# A helical minibinder against azurin

## The starting design

The target is azurin from Puniceicoccales, a member of a family of small copper proteins.

Target sequence: MIKNKLITITTALLLGVILSGCGKSDSSGSASSAKAAAEPKATPDTFIIIEANDKMKFNKESFTVGSGDTVQLTLKNVGTMPKFSMGHNVVILEKGSSGKEFAEAAMNSAASDYIPATKTGEIVAHTKLLGGGEEDTIVFVAPSSKGEYPFICSFPGHFQVSMKGVMHVN

Starting binder: DDDDDDDDDDDKFFEAYIQALQNGAAKVYGGKTKSIRDLAKKHFKKLKKEIDDDDEDDEDKIAKIMYKVSKFVNEVVEKYIN

Co-folded model of the target and the binder:
Amino acid sequence: MIKNKLITITTALLLGVILSGCGKSDSSGSASSAKAAAEPKATPDTFIIIEANDKMKFNKESFTVGSGDTVQLTLKNVGTMPKFSMGHNVVILEKGSSGKEFAEAAMNSAASDYIPATKTGEIVAHTKLLGGGEEDTIVFVAPSSKGEYPFICSFPGHFQVSMKGVMHVN
Amino acid sequence: DDDDDDDDDDDKFFEAYIQALQNGAAKVYGGKTKSIRDLAKKHFKKLKKEIDDDDEDDEDKIAKIMYKVSKFVNEVVEKYIN
């Protein structure tokens, strides 16, 4: 028996509570939309490391992944300045999305670390906002549609000084 | 005045940038940050004037100004903590 202890017991009690979560009263009941198709593999296919610095630059202006790859992306802020004054993230956008419009919407999104709620549907994947010396690793499935997907830092002003790049999906 | 108001659109995103600095500082202090905005704007204007004299307005120079303003704000915030 062995079963591991149901430390998850408490989770079992998520039962009704979640549904009383209300606002999500399953207005998305038929969420079997196509979007959430691909599941990441346990072993990533591609490993990307991006550095960001106090000059508001990424060390890469592009990288390439295969269609449908499980991608592990690590952002390292190699600067020394704190998040509140020199925060950096990587936000990968859907093909055809405007980095400029996303960055403009982000300017008013301080409460969410500059991820605008009105544009979350345009995000393929994003890291946390990082201060100097911090890092974050995300795992996502690369889109199946081949092409160029913008990525940006959404901290106000940074996109405008070209803190941006392109993910190529082959 | 006629102090090089050839300025333009760049001022709009700098305002958003300075507002982000004030917002971030407010999270650290719990809101005692009004003077930081004014000091950051004054510091930015001084630095921008110095760069216009070199007649180079590439993104690297603008990024240097933003770095210096961010560093200045960070130092001011550290003094408020003390």

All structures and outcomes here are computational predictions, plausible but not measured by experiment.

The 82-residue binder lays helices 1 and 3 against a largely hydrophobic, loop-rich face of azurin. From helix 1, Y17 and A20 meet target F155 and P156, while L21 meets target S85. From helix 3, M66 covers target M56, G157 and V161, and S70 hydrogen-bonds to the backbone of target S85. Binder V28, N74 and V77 gather around target F84.

Each variant is compared with its parent, the best design so far. Substitutions always refer to the binder.

## A20F/L21K

In helix 1, A20 rests against target F155 and P156, and L21 against target S85. With both replaced, the modelled interface deteriorates sharply, and the binder finds no reliable placement. An aromatic ring may crowd the loop, or lysine may bring charge into a sheltered spot; this variant cannot separate the two effects.

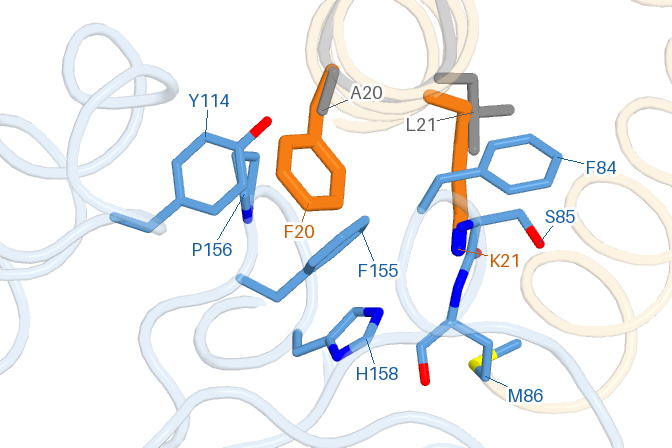
A20F/L21K laid onto the parent's pose near target F84, S85, F155 and P156, with old side chains gray, new ones orange and target residues blue. Only one of the repeated predictions is pictured each time, with dashes for its possible hydrogen bonds; some don't hold up in repeat predictions, and the text doesn't count them.

## L21A

This substitution shortens the leucine beside target S85 and leaves A20 alone. The variant is far inferior by the score. A21 only grazes target F84, and binder F13 and A20 lose target G157 and F155, respectively. Leucine's bulk probably helps seat the whole helix.

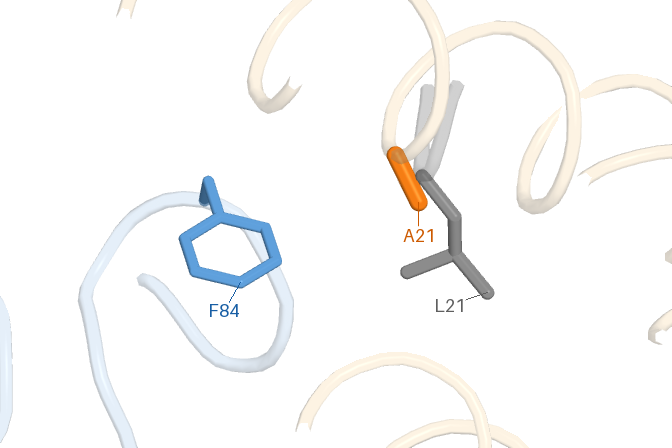
L21A near target F84, with the old binder laid onto the new pose.

## F13Q

F13, early in helix 1, lies against target G157 and Q160. Glutamine leaves the score essentially unchanged, so the parent stays. Q13 keeps the contact with Q160 and adds a hydrogen bond to it, which may offset the loss of the ring.

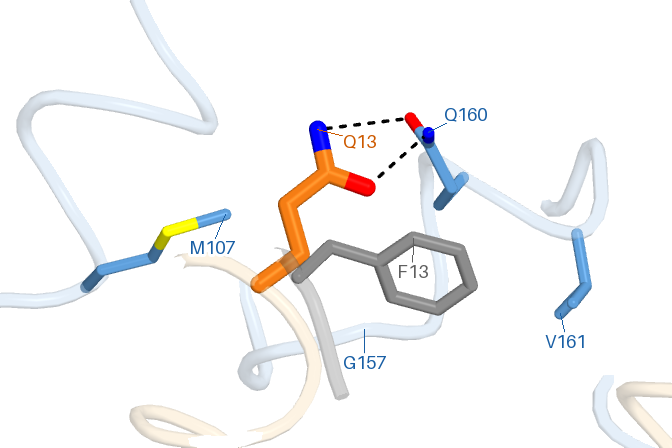
F13Q with target M107, G157, Q160 and V161.

## Q19I/A63E

Q19 in helix 1 has no lasting target contact, while A63 in helix 3 touches target V161. The modelled interface improves, and this variant becomes the parent.

E63 retains V161 and forms a salt bridge with target K57, while I19 stays off the target. Target F155 now meets binder L21 instead of Y17 and A20. Glutamate plausibly suits this spot because its methylenes can cover valine while its carboxylate reaches lysine, although neither substitution is tested alone.

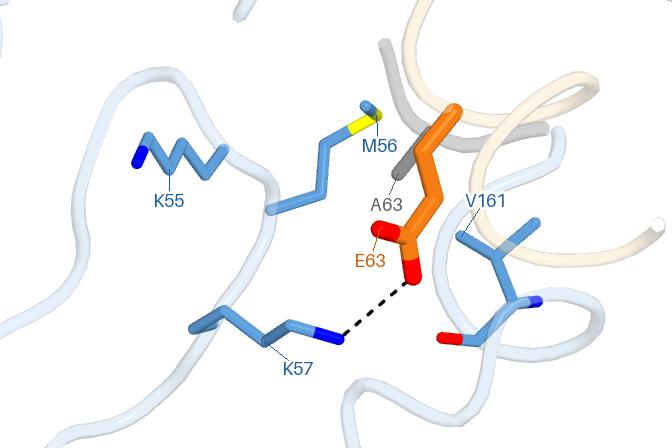
A63E with target K55, M56, K57 and V161.

## N23G/V77P

N23 in helix 1 brushes target A110, and V77 in helix 3 leans on target F84. The result is much worse than the parent, and the pose shifts.

The G23 backbone hydrogen-bonds to target Y114, but P77 leaves F84. Binder I19 and K27 pick up target M107 and F84, while F13 and A20 lose their hold on target G157, Q160 and P156. Glycine and proline both tend to destabilize helices, which could explain the movement.

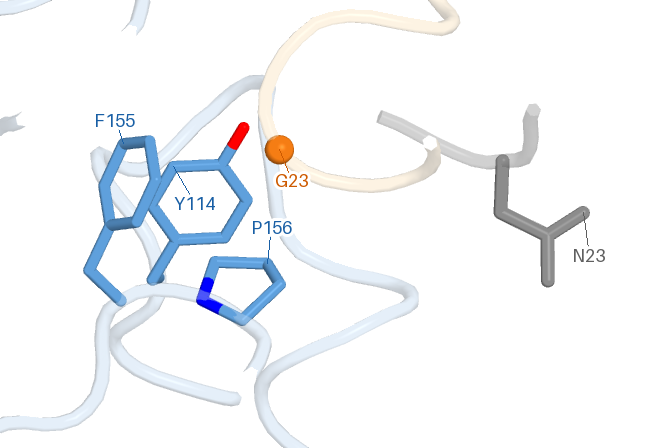
N23G near target Y114, F155 and P156, with the old binder laid onto the new pose.

## K27E

In the parent, K27 of helix 1 forms a salt bridge with target D113, hydrogen-bonds to the backbone of target A110 and touches A111. Reversing its charge makes the modelled interface deteriorate greatly.

E27 lies against A110 and A111 but makes neither polar interaction, and binder A25 loses target F84. An aspartate and a backbone carbonyl both suit a positive hydrogen-bond donor, which likely explains the cost of glutamate.

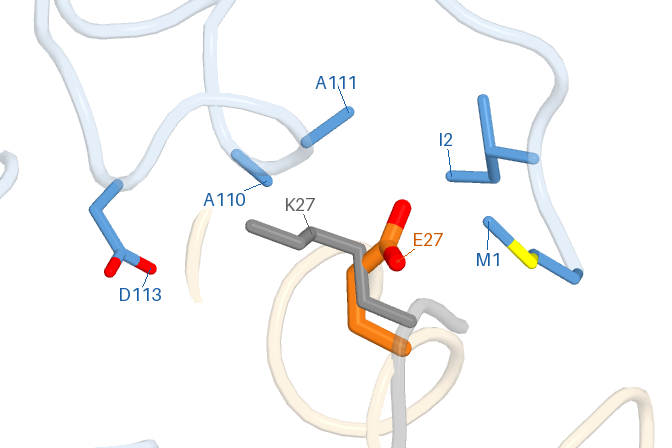
K27E with target A110, A111 and D113.

## A16V/E59V

A16 in helix 1 just reaches target M107. E59 in helix 3 touches target V161 and hydrogen-bonds to S162. The double valine variant scores far below the parent.

V16 makes fuller contact with M107, whereas V59 loses the target. The missing hydrogen bond may matter, but so may valine's poor helix propensity at both positions.

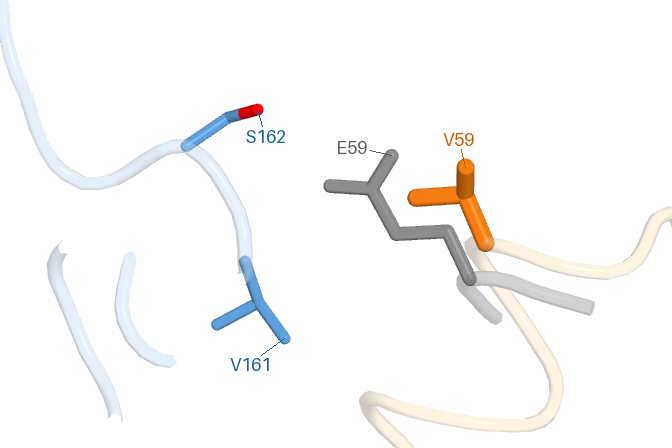
E59V with target V161 and S162.

## L21F/Y67D

L21 now spans target S85 and F155, and Y67 in helix 3 covers target D54 and M81. The combination is greatly inferior by the score, with no dependable pose. Aspartate removes a broad ring and could repel D54, while phenylalanine may fit leucine's space poorly.

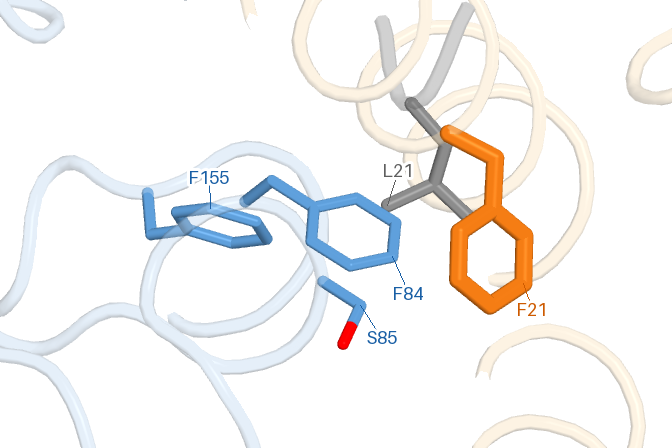
L21F with target F84, S85 and F155.

## A20V/M66W

A20 sits against target P156, and M66 reaches target M56, G157 and V161. Enlarging both brings a steep deterioration, and the model cannot place the binder with confidence. The helices probably approach the target too closely here for a branched valine, a rigid tryptophan, or both.

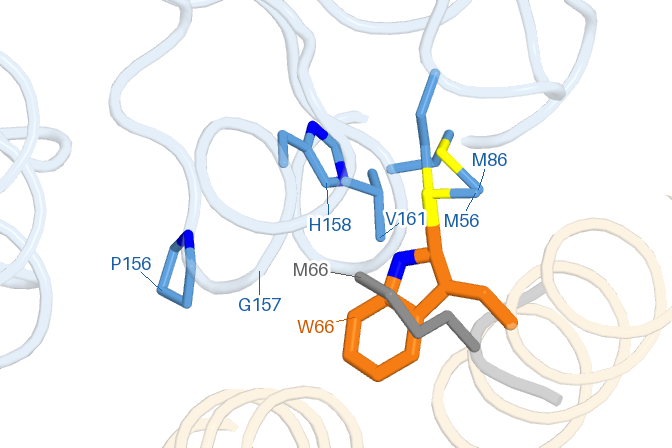
M66W with target M56, M86, P156, G157, H158 and V161.

## Y80L

Y80, near the end of helix 3, makes no persistent contact with azurin. The leucine variant is superior by the score and becomes the parent, carrying Q19I/A63E with it. L80 also stays off the target, so contacts do not explain the gain. Better packing within the binder is one possibility.

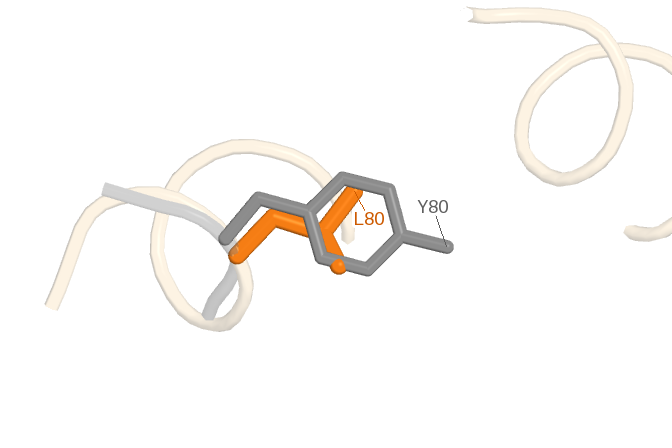
Y80L, with no target residue close enough to be drawn.

## N23F/T33I

N23 skims target A110, and T33 in helix 2 has no regular target partner. Making both hydrophobic is far worse by the score, and no trustworthy pose emerges. F23 may be too large for its site, or I33 may disturb the fold.

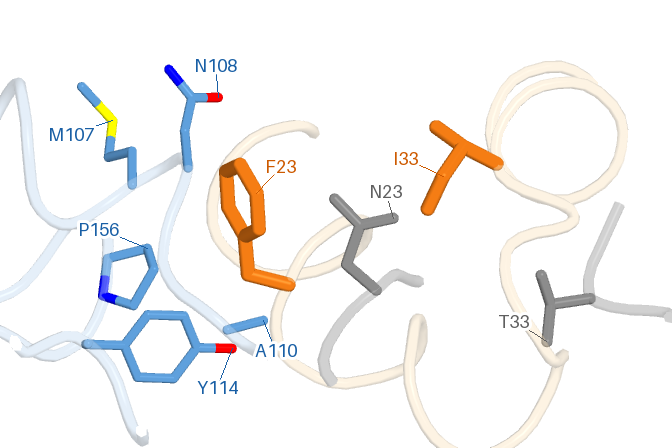
N23F/T33I with target M107, N108, A110, Y114 and P156.

## A20W/K27R

A20 touches target P156, while K27 engages target A110 and D113. The modelled interface deteriorates severely.

W20 reaches target M107 as well as P156, but R27 makes no stable contact despite keeping the charge. Binder F13 and Y17 also lose target Q160 and P156, respectively. Tryptophan may wedge helix 1 away, so arginine cannot be judged separately.

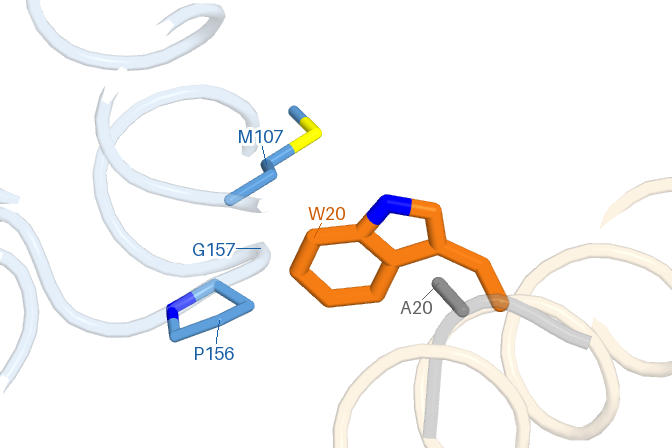
A20W near target M107, P156 and G157, with the old binder laid onto the new pose.

## I62F/N74I

Both positions are in helix 3, where I62 grazes target V161 and N74 meets target P82 and F84. This variant falls far short of the parent.

F62 remains marginal, while I74 extends its contacts to target M81 and S85. Helix 1 gains contacts through A16, A20 and N23, but Y17 loses target P156 and L21 loses F155. Added hydrophobic contact in one helix may come at the expense of the other's fit.

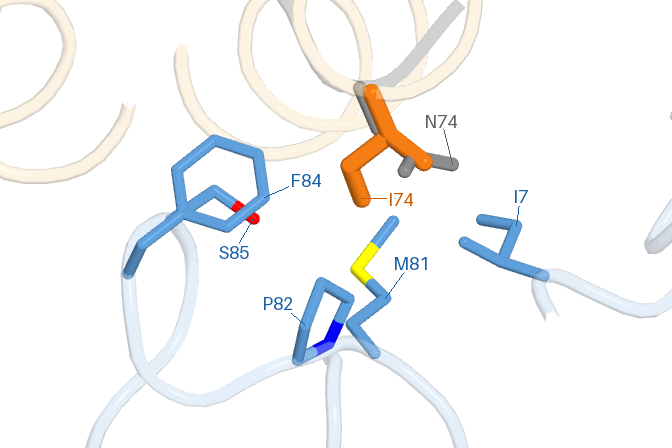
N74I near target M81, P82, F84 and S85, with the old binder laid onto the new pose.

## A16Y/N23L

A16 and N23 make glancing contacts with target M107 and A110, respectively. With larger side chains at both, the score is much poorer.

Y16 settles against M107, L23 stays marginal, and binder A25 loses target F84. As with A16V/E59V, fuller contact with M107 comes in an inferior design, though the contacts leave the cause unclear.

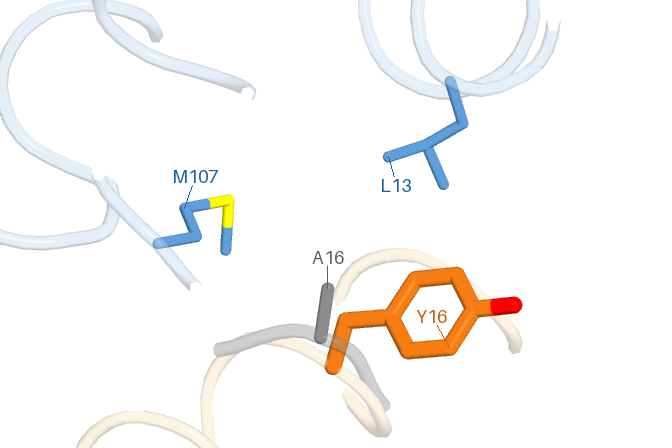
A16Y near target L13 and M107, with the old binder laid onto the new pose.

## E59K

In the current parent, E59 no longer holds a consistent target contact. Lysine scores about the same and is not kept. K59 touches target V161 but brings its charge near target K57, and these effects may cancel. This tolerance suggests that losing glutamate was not the main problem in A16V/E59V, although the parent has since changed.

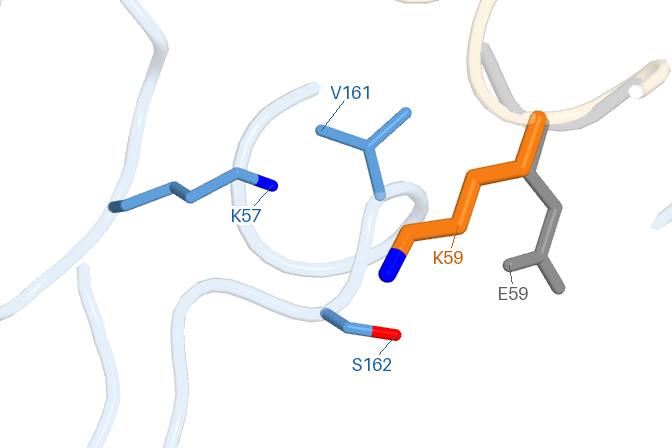
E59K near target K57, V161 and S162, with the old binder laid onto the new pose.

## N23S/V28Y

N23 lightly touches target A110, and V28 in helix 1 lies against target F84. The variant is inferior by the score. S23 and Y28 keep the same partners, so the contacts offer no clear explanation.

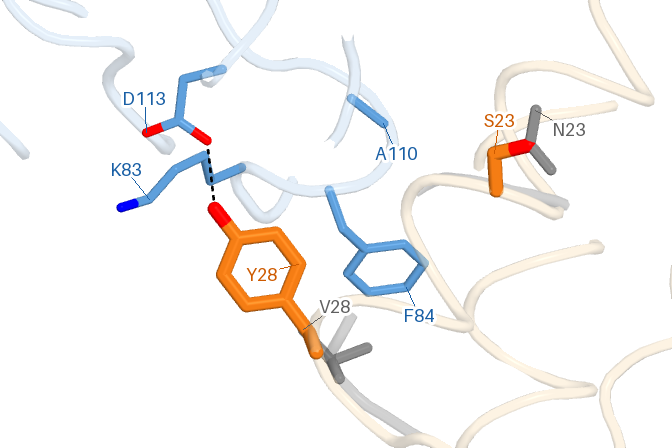
N23S/V28Y with target K83, F84, A110 and D113.

## A25I/V28A

A25 and V28 of helix 1 both touch target F84. Moving bulk from position 28 to 25 makes the modelled interface deteriorate substantially. I25 keeps F84, but A28 loses it. The ring seems to favor the parent's arrangement of small and branched side chains.

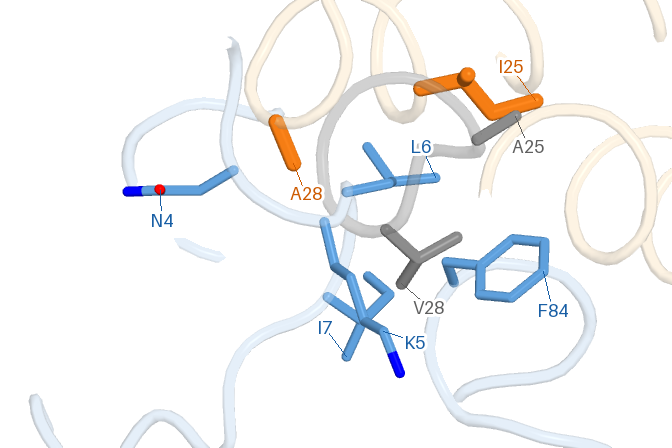
A25I/V28A with target F84 and N4 through I7.

## The final design

The best design carries Q19I/A63E/Y80L. It is far superior to the start by the score, and its predicted interface is confident.

Final binder: DDDDDDDDDDDKFFEAYIIALQNGAAKVYGGKTKSIRDLAKKHFKKLKKEIDDDDEDDEDKIEKIMYKVSKFVNEVVEKLIN

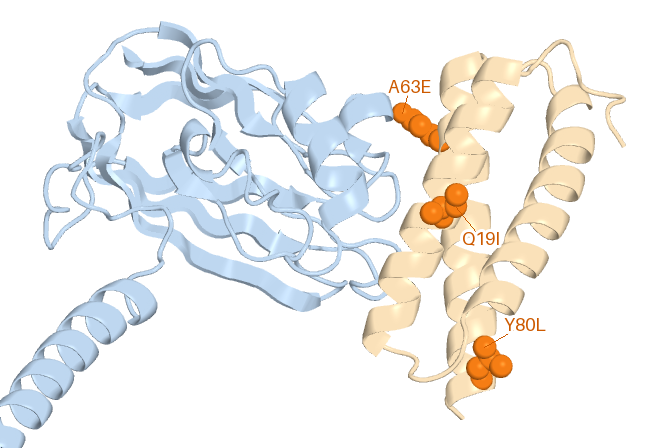
The final complex, with the target pale blue, the binder pale orange and the side chains that differ from the start as orange spheres.

## What this target wants

The predictions favor close, moderately sized packing around target F84, S85, F155 and P156. Binder L21 has the most direct support, since shortening it alone is very costly. A25, V28, N74 and V77 surround F84, S70 hydrogen-bonds to the S85 backbone, and Y17 and a small A20 meet P156. Flexible M66 and aromatic Y67 cover the neighboring target methionines. Most of these preferences rest on paired substitutions or on the pose alone.

Around this patch, the model favors complementary charges: binder K27 at target D113 and, less certainly, E63 at target K57. Binder position 13 accepts phenylalanine or glutamine, and position 59 either charge. Leucine is preferred to tyrosine at position 80, outside the interface.

The predictions argue against an acid at position 27 and, more tentatively, against extra bulk at 16, 20 or 66, and glycine or proline within the contacting helices. Gaining contacts at one position does not reliably improve the modelled interface, especially when contacts elsewhere are lost.